The target was a bacterial DUF4325 domain-containing protein, or possibly one domain of it. Its binding site consisted mostly of loops, with a short stretch of helix, and offered a tryptophan, accessible backbone groups and a few charged side chains.

Target sequence: MIIDEINIANDFSDTPGARYKKDGPFSGEEFLEKHLRPKFINGLKENGEILIVLDNVWGYPSSFVSGSFGKLSIEYSSETVLKHLKFKSIDSRTRLEKIIYEINNPTRK

The binder was a nanobody (VHH) that started from this sequence: QLQLVESGGGLVQAGGSMRLSCAASRNIDSYQMGWHRQAPGKQRELVAKIGDGKPEYADSVKGRFTISRDNTKNTVYLQMNSLKVEDTAVYYCAALNDNTRKVYWGQGTQVTVSS

Computed backbone of the complex, before any changes:
């Protein structure tokens, strides 16, 4: 059951950026810390799902995805992340596929 | 300050082709360049972008539209083929600074596709 939503374009940025906060604005690290991890943790506690809306951004650099969804997957496992995150992407299936791939194959080290 | 000027818009019949151009006031090598469009009463949407990798397209235009850039002329193009009435919109050239994430916009050019 969907218990919360993150609309990345509206709630965070339409121009997602680098992996780390030190590398510039709207980083994957910043998104993870401020939005993704807190809501994901609540989803675990409530046995619910968080809807992630991917539309209306310039793009999702691989560094951004690695620093957010990838890092979360390292912290909680791919299986747990995919159980509690649901994705909506109308404008591009390819962006969704790349994010799912990173969750299943997170960049370590 | 980066300035962008679009040209090439106009009226075209459905099934036809049109090429948009975007002239930049300075070197665009370090920018992600994009074309957005806004139909009356709708949200502005990214149609195509090109940076240092392969171009990306909205699913609604894949196979029909091609973005390209000529950095020696500081110019970006959008080739639009097999045009449909639903492609009618104001088309905007845009540039994203990779470091600051700031977006610069052109003034827009009207594309009208008649049936």
């Amino acid at each position: 059951m969907i218990i919360d939503e993150i609309n990345i374009a509206n709630d965070f940025s339409d121009t997602p950026g680098a992996r780390y906060k030190k590398d510039g604005p709207f980083s994957g690290e910043e998104f993870l810390e401020k939005h993704l991890r807190p809501k994901f943790i609540n989803g675990l506690k409530e046995n619910g799902e968080i809807l992630i809306v991917l539309d209306n951004v310039w793009g999702y650099p691989s560094s951004f995805v690695s620093g957010s969804f990838g890092k979360l997957s390292i912290e909680y496992s791919s299986e747990t992340v995919l159980k509690h995150l649901k994705f909506k992407s109308i404008d591009s299936r390819t962006r969704l596929e790349k994010i799912i791939y990173e969750i299943n194959n997170p960049t370590r080290k | 300050q980066l300035q962008l000027v679009e040209s090439g818009g106009g009226l075209v019949q459905a099934g036809g082709s049109m090429r948009l151009s975007c002239a930049a006031s300075r070197n665009i090598d370090s920018y992600q360049m994009g074309w957005h469009r806004q139909a009356p009463g709708k949200q502005r949407e990214l149609v195509a972008k090109i940076g240092d990798g392969k171009p990306e397209y909205a699913d609604s235009v894949k196979g029909r539209f091609t973005i390209s850039r000529d950095n020696t002329k500081n110019t970006v193009y959008l080739q639009m083929n097999s045009l449909k009435v639903e492609d009618t919109a104001v088309y905007y050239c845009a540039a994203l600074n990779d470091n600051t994430r700031k977006v610069y916009w052109g003034q827009g050019t009207q594309v009208t596709v008649s049936s």

Residues are numbered sequentially along each chain, not by an antibody scheme. All structures were computed, and every effect on binding was a prediction drawn from the modelled interface rather than a measurement.

In the starting design, binder residues H36 and L46 in the framework, K49 in CDR2, and A94, L96 and V103 in CDR3 gathered around target W58. Binder R101 reached the target loops holding T15 to G17, P25 and F26. Binder E56 formed a salt bridge with target R95, and binder D59 shared a backbone hydrogen bond with target D91. Each mutant was built on the best design so far, and all substitutions were in the binder.

R101V, in CDR3, gave a large predicted loss. The arginine had hydrogen-bonded to the backbone of target T15 and P16 while lying against G17, P25 and F26. Valine has neither that reach nor any side-chain hydrogen-bond donor, which may explain why the mutant could not be placed reliably on the target.

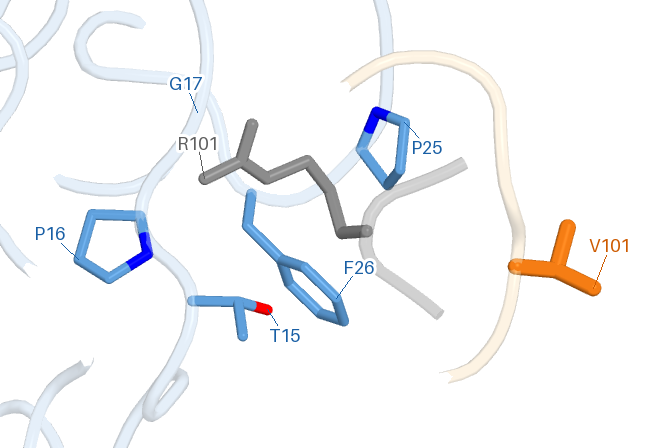
R101V overlaid on the earlier design's pose, with the old side chain in gray, the new one in orange and target T15, P16, G17, P25 and F26 in blue. Throughout, dashed lines are the polar contacts of just the one model drawn; some don't hold up in repeat predictions, and the text doesn't count them.

With M33Y, in CDR1, the modelled interface deteriorated sharply. The methionine had only grazed target W58, yet the tyrosine left no dependable binding arrangement. So marginal a contact does not explain the result, though a bulky ring might have disturbed the nanobody's own packing.

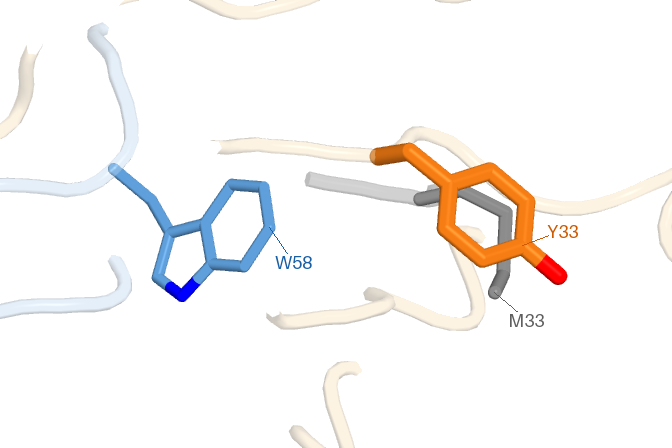
M33Y beside target W58.

N99R, in CDR3, produced a predicted gain and was carried forward. Asparagine and arginine both made only glancing contact with target P25, so the contacts offer no clear reason for the improvement.

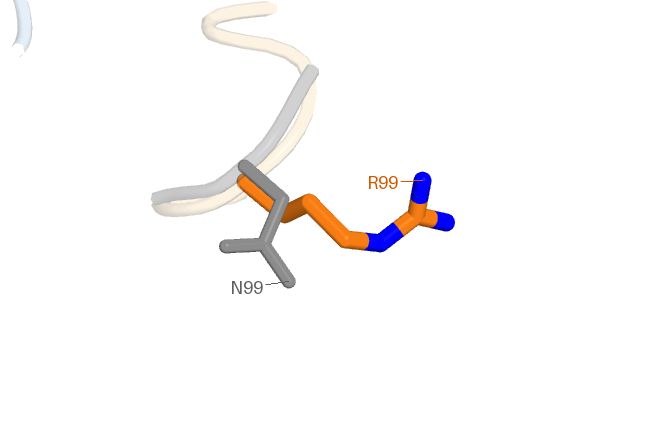
N99R, with no target residue near enough to be drawn.

M33V in CDR1 was combined with Y57N and A58K in CDR2, and the modelled interface improved, making this the best design so far. Binder A58 had hardly reached target D91, whereas the lysine formed a salt bridge with it. Binder position 33 remained at the fringe of target W58, and position 57 had no lasting target contact before or after. Elsewhere, the salt bridge from binder E56 to target R95, seen in the starting design, was regained, and a hydrogen bond from binder Q43 to target N56 was lost. The charge pairs plausibly helped, but no one substitution could be credited.

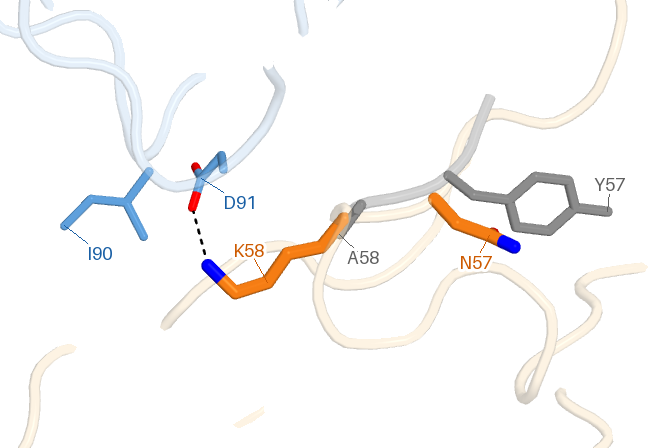
A58K and Y57N near target I90 and D91.

A large predicted loss followed from L96A in CDR3. The leucine had rested against both target T15 and W58, and the alanine mutant had no well-defined position on the target. A lone methyl group was probably too small to span the two residues.

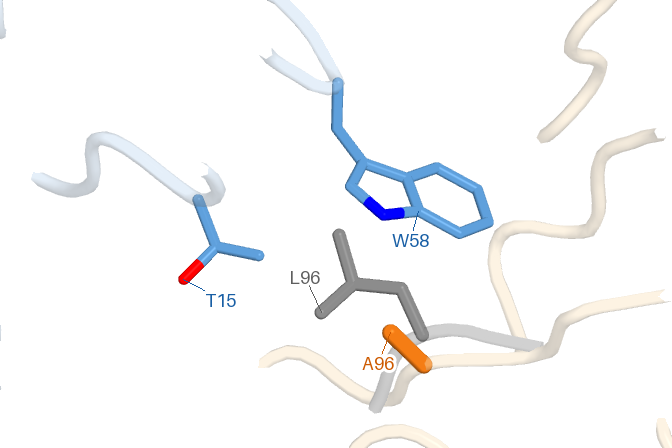
L96A superimposed on the earlier pose, with target T15 and W58.

The mutant carrying V33I, A94E and L96P also showed a large predicted loss. Binder V33 had been peripheral to target W58, A94 had sat against it, and L96 had touched both it and target T15. No credible complex emerged after the change. A carboxylate beside the indole ring and a proline constraining CDR3 could each have been harmful, but their effects could not be separated from each other or from V33I.

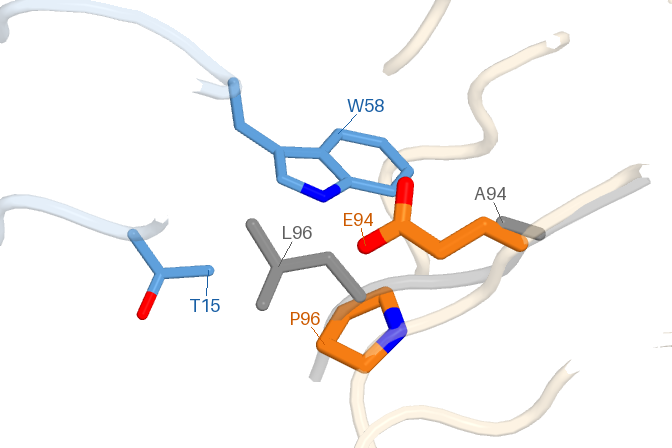
L96P and A94E on the earlier pose, beside target T15 and W58.

R101L made the modelled interface deteriorate severely, and the nanobody's placement became uncertain. Leucine could in principle cover some of target P25 and F26, but its side chain cannot replace the arginine's hydrogen bonds to the backbone of target T15 and P16. Hydrophobic contact alone seemed insufficient here.

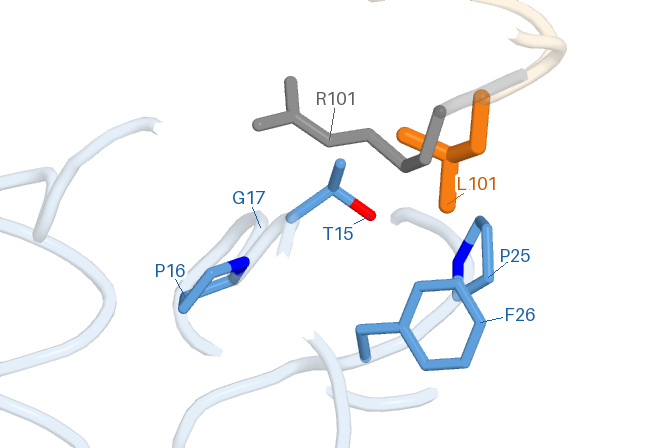
R101L on the earlier pose, among target T15, P16, G17, P25 and F26.

A94V, in CDR3, brought a large predicted loss. Valine still lay against target W58, as alanine had, but binder V103 lost its contact with that tryptophan while binder Q32 gained a hydrogen bond to it. The added bulk may have shifted how the ring sat among its neighbours, suggesting that there was little spare room at this position.

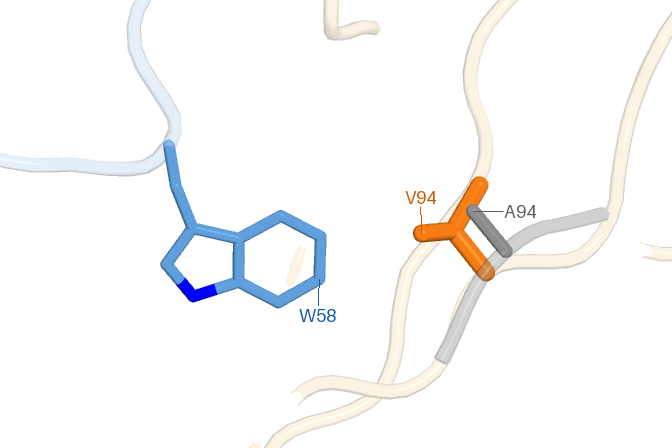
A94V next to target W58.

With L96S, the predicted loss was again large. The leucine's packing against target T15 and W58 gave way to a complex that could not be modelled with confidence. Serine is small and polar, so, like alanine, it probably left a nonpolar space unfilled.

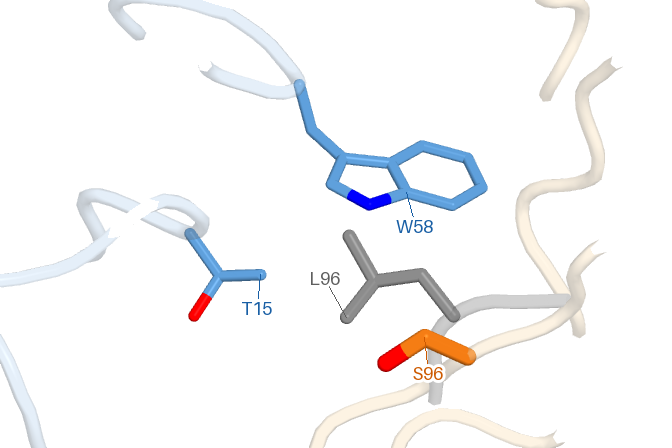
L96S overlaid on the earlier pose, with target T15 and W58.

K49L, in CDR2, resulted in a predicted loss. Leucine kept the packing against target W58 and removed a positive charge from the neighbourhood of target R95, but it gave up the lysine's hydrogen bond to the W58 backbone. That bond was apparently worth more than any relief from charge repulsion.

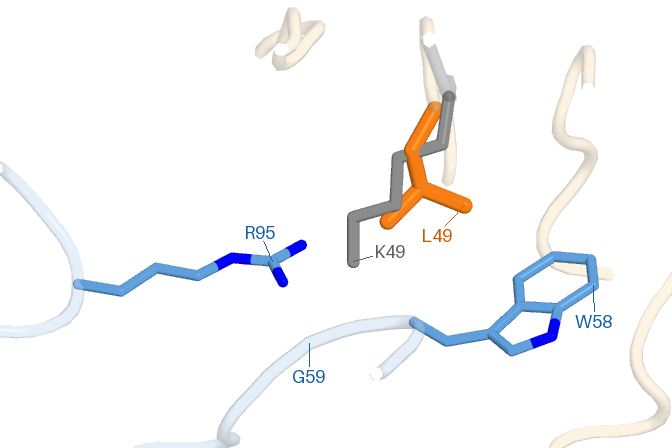
K49L with target W58, G59 and R95.

When Q32Y, E56S and K58A were made together, the modelled interface deteriorated greatly. Binder Q32 had leaned on target W58, while binder E56 and K58 had formed salt bridges with target R95 and D91, respectively. The mutant had no convincing bound arrangement. Serine and alanine cannot sustain those charge pairs, and tyrosine may have crowded the tryptophan, but the share due to each was unresolved.

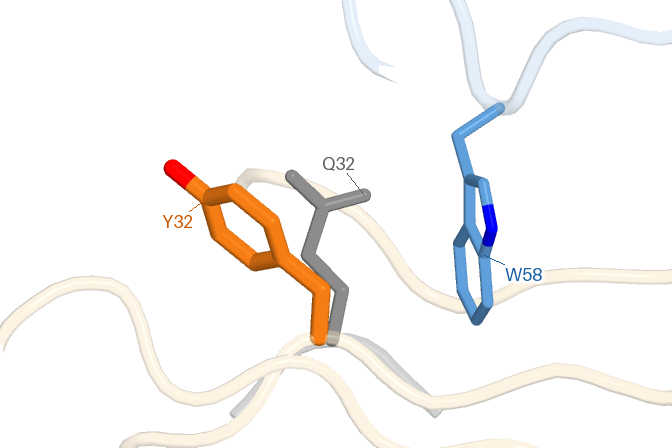
Q32Y on the earlier pose, beside target W58.

R101Y led to a large predicted loss, with no reliable placement on the target. An aromatic ring might seem a reasonable partner for target P25 and F26. However, a rigid ring bearing one hydroxyl probably could not reproduce the way the flexible arginine hydrogen-bonded to the backbone of target T15 and P16.

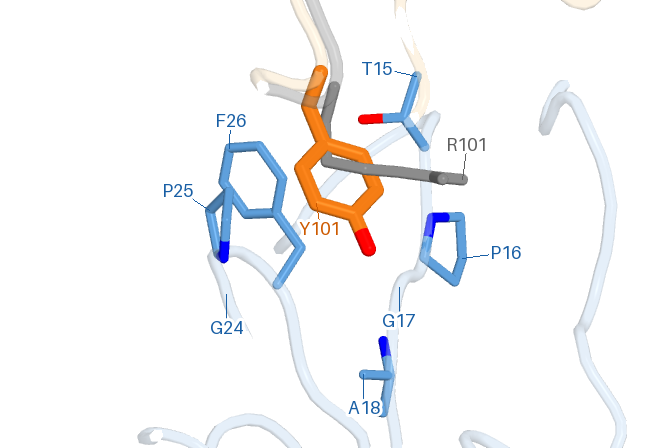
R101Y superimposed on the earlier pose, with target T15 to A18 and G24 to F26.

The modelled interface deteriorated steeply with L96H. Leucine had fitted against target T15 and W58, whereas histidine yielded no trustworthy complex. The two are broadly similar in size, so the result suggested that shape and nonpolar character mattered as well as volume.

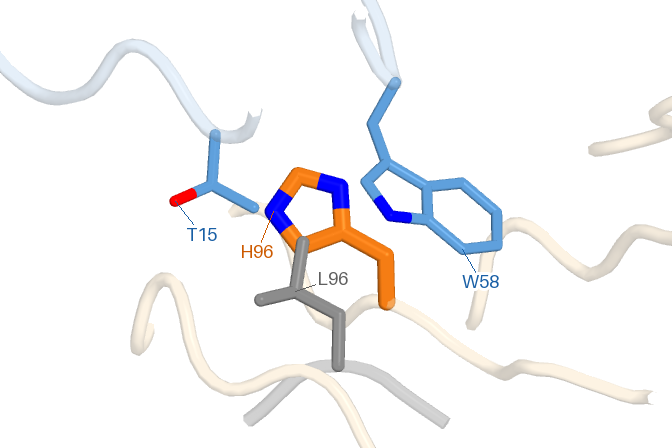
L96H near target T15 and W58.

Combining V33I, K58R and R101Y gave a large predicted loss and left the binding geometry undefined. The first two substitutions were conservative, one at the edge of target W58 and the other retaining the positive charge that had paired with target D91. R101Y removed the arginine that bonded to the target backbone and had already caused a large loss alone, so little could be learned about its companions.

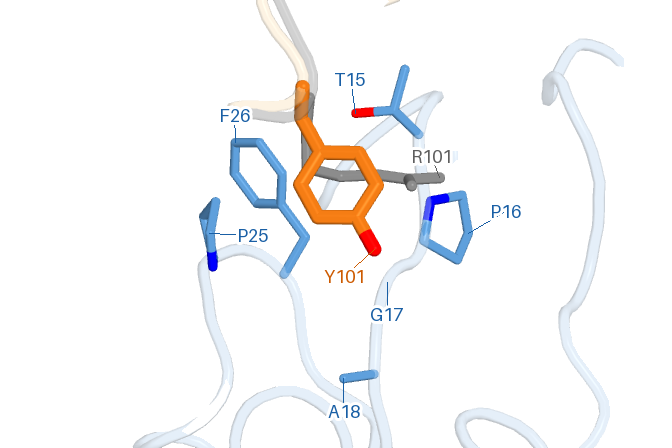
R101Y on the earlier pose, with target T15 to A18, P25 and F26.

For L96W, the outcome was a large predicted loss. Tryptophan offered more nonpolar surface than the leucine that had contacted target T15 and W58, yet the nanobody found no clear position. The ring system was probably too big. With the alanine, serine and histidine mutants, this pointed to a space closely matched to leucine.

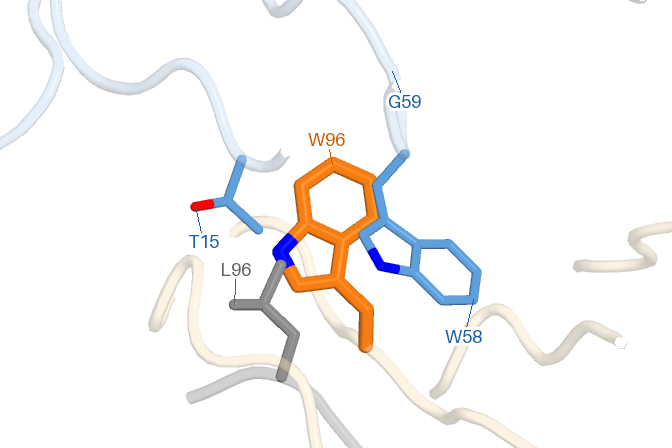
L96W with target T15, W58 and G59.

G34Y, R99K and R101Y together made the modelled interface deteriorate heavily. Binder G34 and R99 had only brushed target W58 and P25, respectively, while binder R101 had held the backbone of target T15 and P16. No dependable complex was obtained. R101Y could have accounted for this by itself, leaving the effects of added bulk at position 34 and lysine at position 99 unknown.

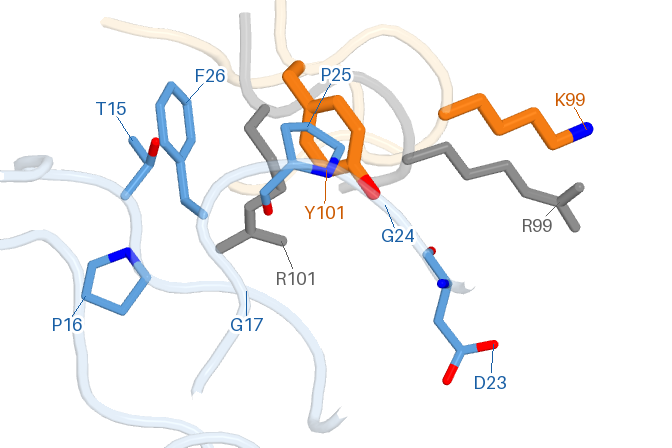
R101Y and R99K on the earlier pose, with target T15 to G17 and D23 to F26.

Q32E, in CDR1, gave a predicted gain and became part of the best design so far. Glutamate kept the glutamine's packing against target W58 and added a hydrogen bond to it. The two side chains are nearly the same shape, and a carboxylate is a good acceptor for the indole NH, so the substitution probably added a polar contact without crowding the ring. A hydrogen bond from this position had also appeared with A94V, but there it had come with lost packing.

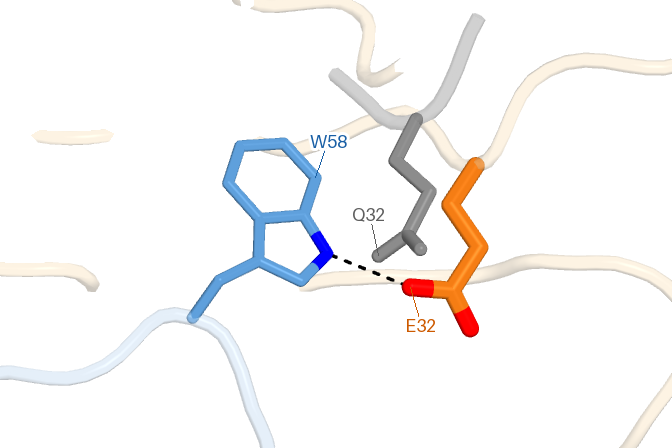
Q32E beside target W58.

The CDR3 substitutions A94L, A95W and V103S jointly caused a large predicted loss. Binder A94 and V103 had lined the space around target W58, with binder A95 at its margin, and the mutant could not be positioned with any certainty. Enlarging both alanines while making the valine smaller and polar probably distorted that space. Crowding at position 94 would agree with A94V, although any of the three could have contributed.

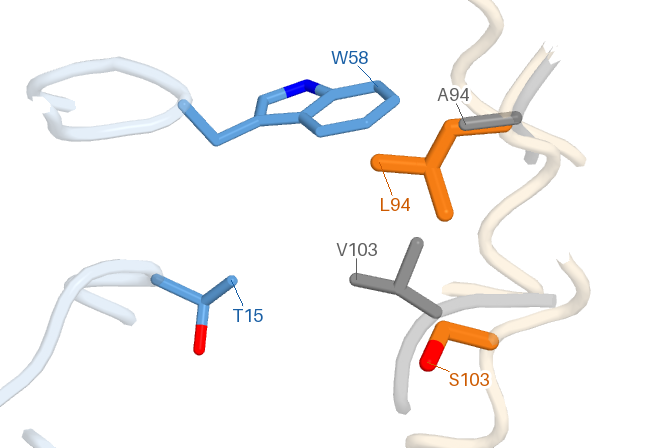
V103S and A94L overlaid on the earlier pose, with target T15 and W58.

R101Y, now made in the design containing E32, once more produced a large predicted loss. No reliable arrangement replaced the arginine's hydrogen bonds to target T15 and P16 or its packing against G17, P25 and F26. The added bond to target W58 evidently did not make up for them.

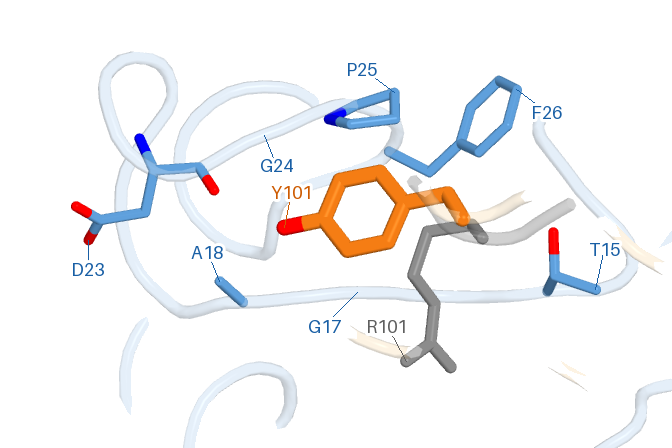
R101Y on the earlier pose, with target T15, G17, A18 and D23 to F26.

The best design overall carried Q32E, M33V, Y57N, A58K and N99R. It showed a large predicted gain over the starting design, and its interface was modelled with moderate confidence.

Final sequence: QLQLVESGGGLVQAGGSMRLSCAASRNIDSYEVGWHRQAPGKQRELVAKIGDGKPENKDSVKGRFTISRDNTKNTVYLQMNSLKVEDTAVYYCAALNDRTRKVYWGQGTQVTVSS

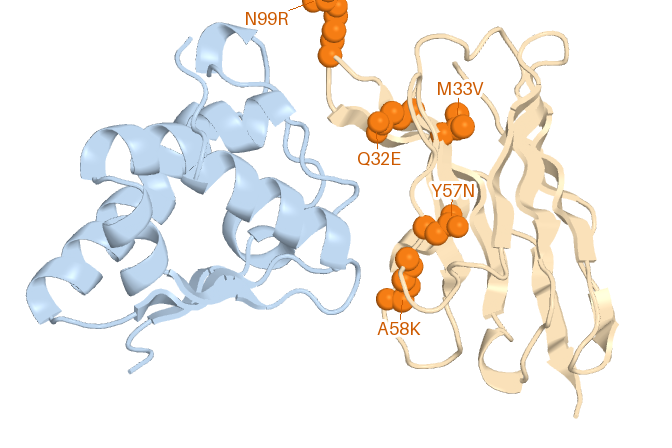
The whole final complex, with the target in pale blue, the binder in pale orange and the side chains that differ from the start as orange spheres.

The predictions favored a binder that fitted closely around target W58. That meant a small alanine at binder position 94 and a leucine at 96, with H36, L46 and V103 completing the lining, although those three were never changed individually. Polar partners for the same target residue were also favored: a glutamate at binder position 32 to hydrogen-bond with it, and a lysine at 49 to reach its backbone. At binder position 101, arginine was preferred to every replacement tried, probably because it could both donate hydrogen bonds to the backbone of target T15 and P16 and lie against G17, P25 and F26.

Complementary charges accompanied the best predictions, with binder E56 facing target R95 and binder K58 facing target D91, though the evidence for them came from combined substitutions. Arginine was favored over asparagine at binder position 99 without a clear structural reason. The changes to avoid, according to the predictions, were an aromatic ring as bulky as tyrosine at binder position 33, extra volume at 94, a smaller, polar or much larger side chain at 96, and the replacement of the long, charged hydrogen-bond donors at 49 and 101 with more hydrophobic residues.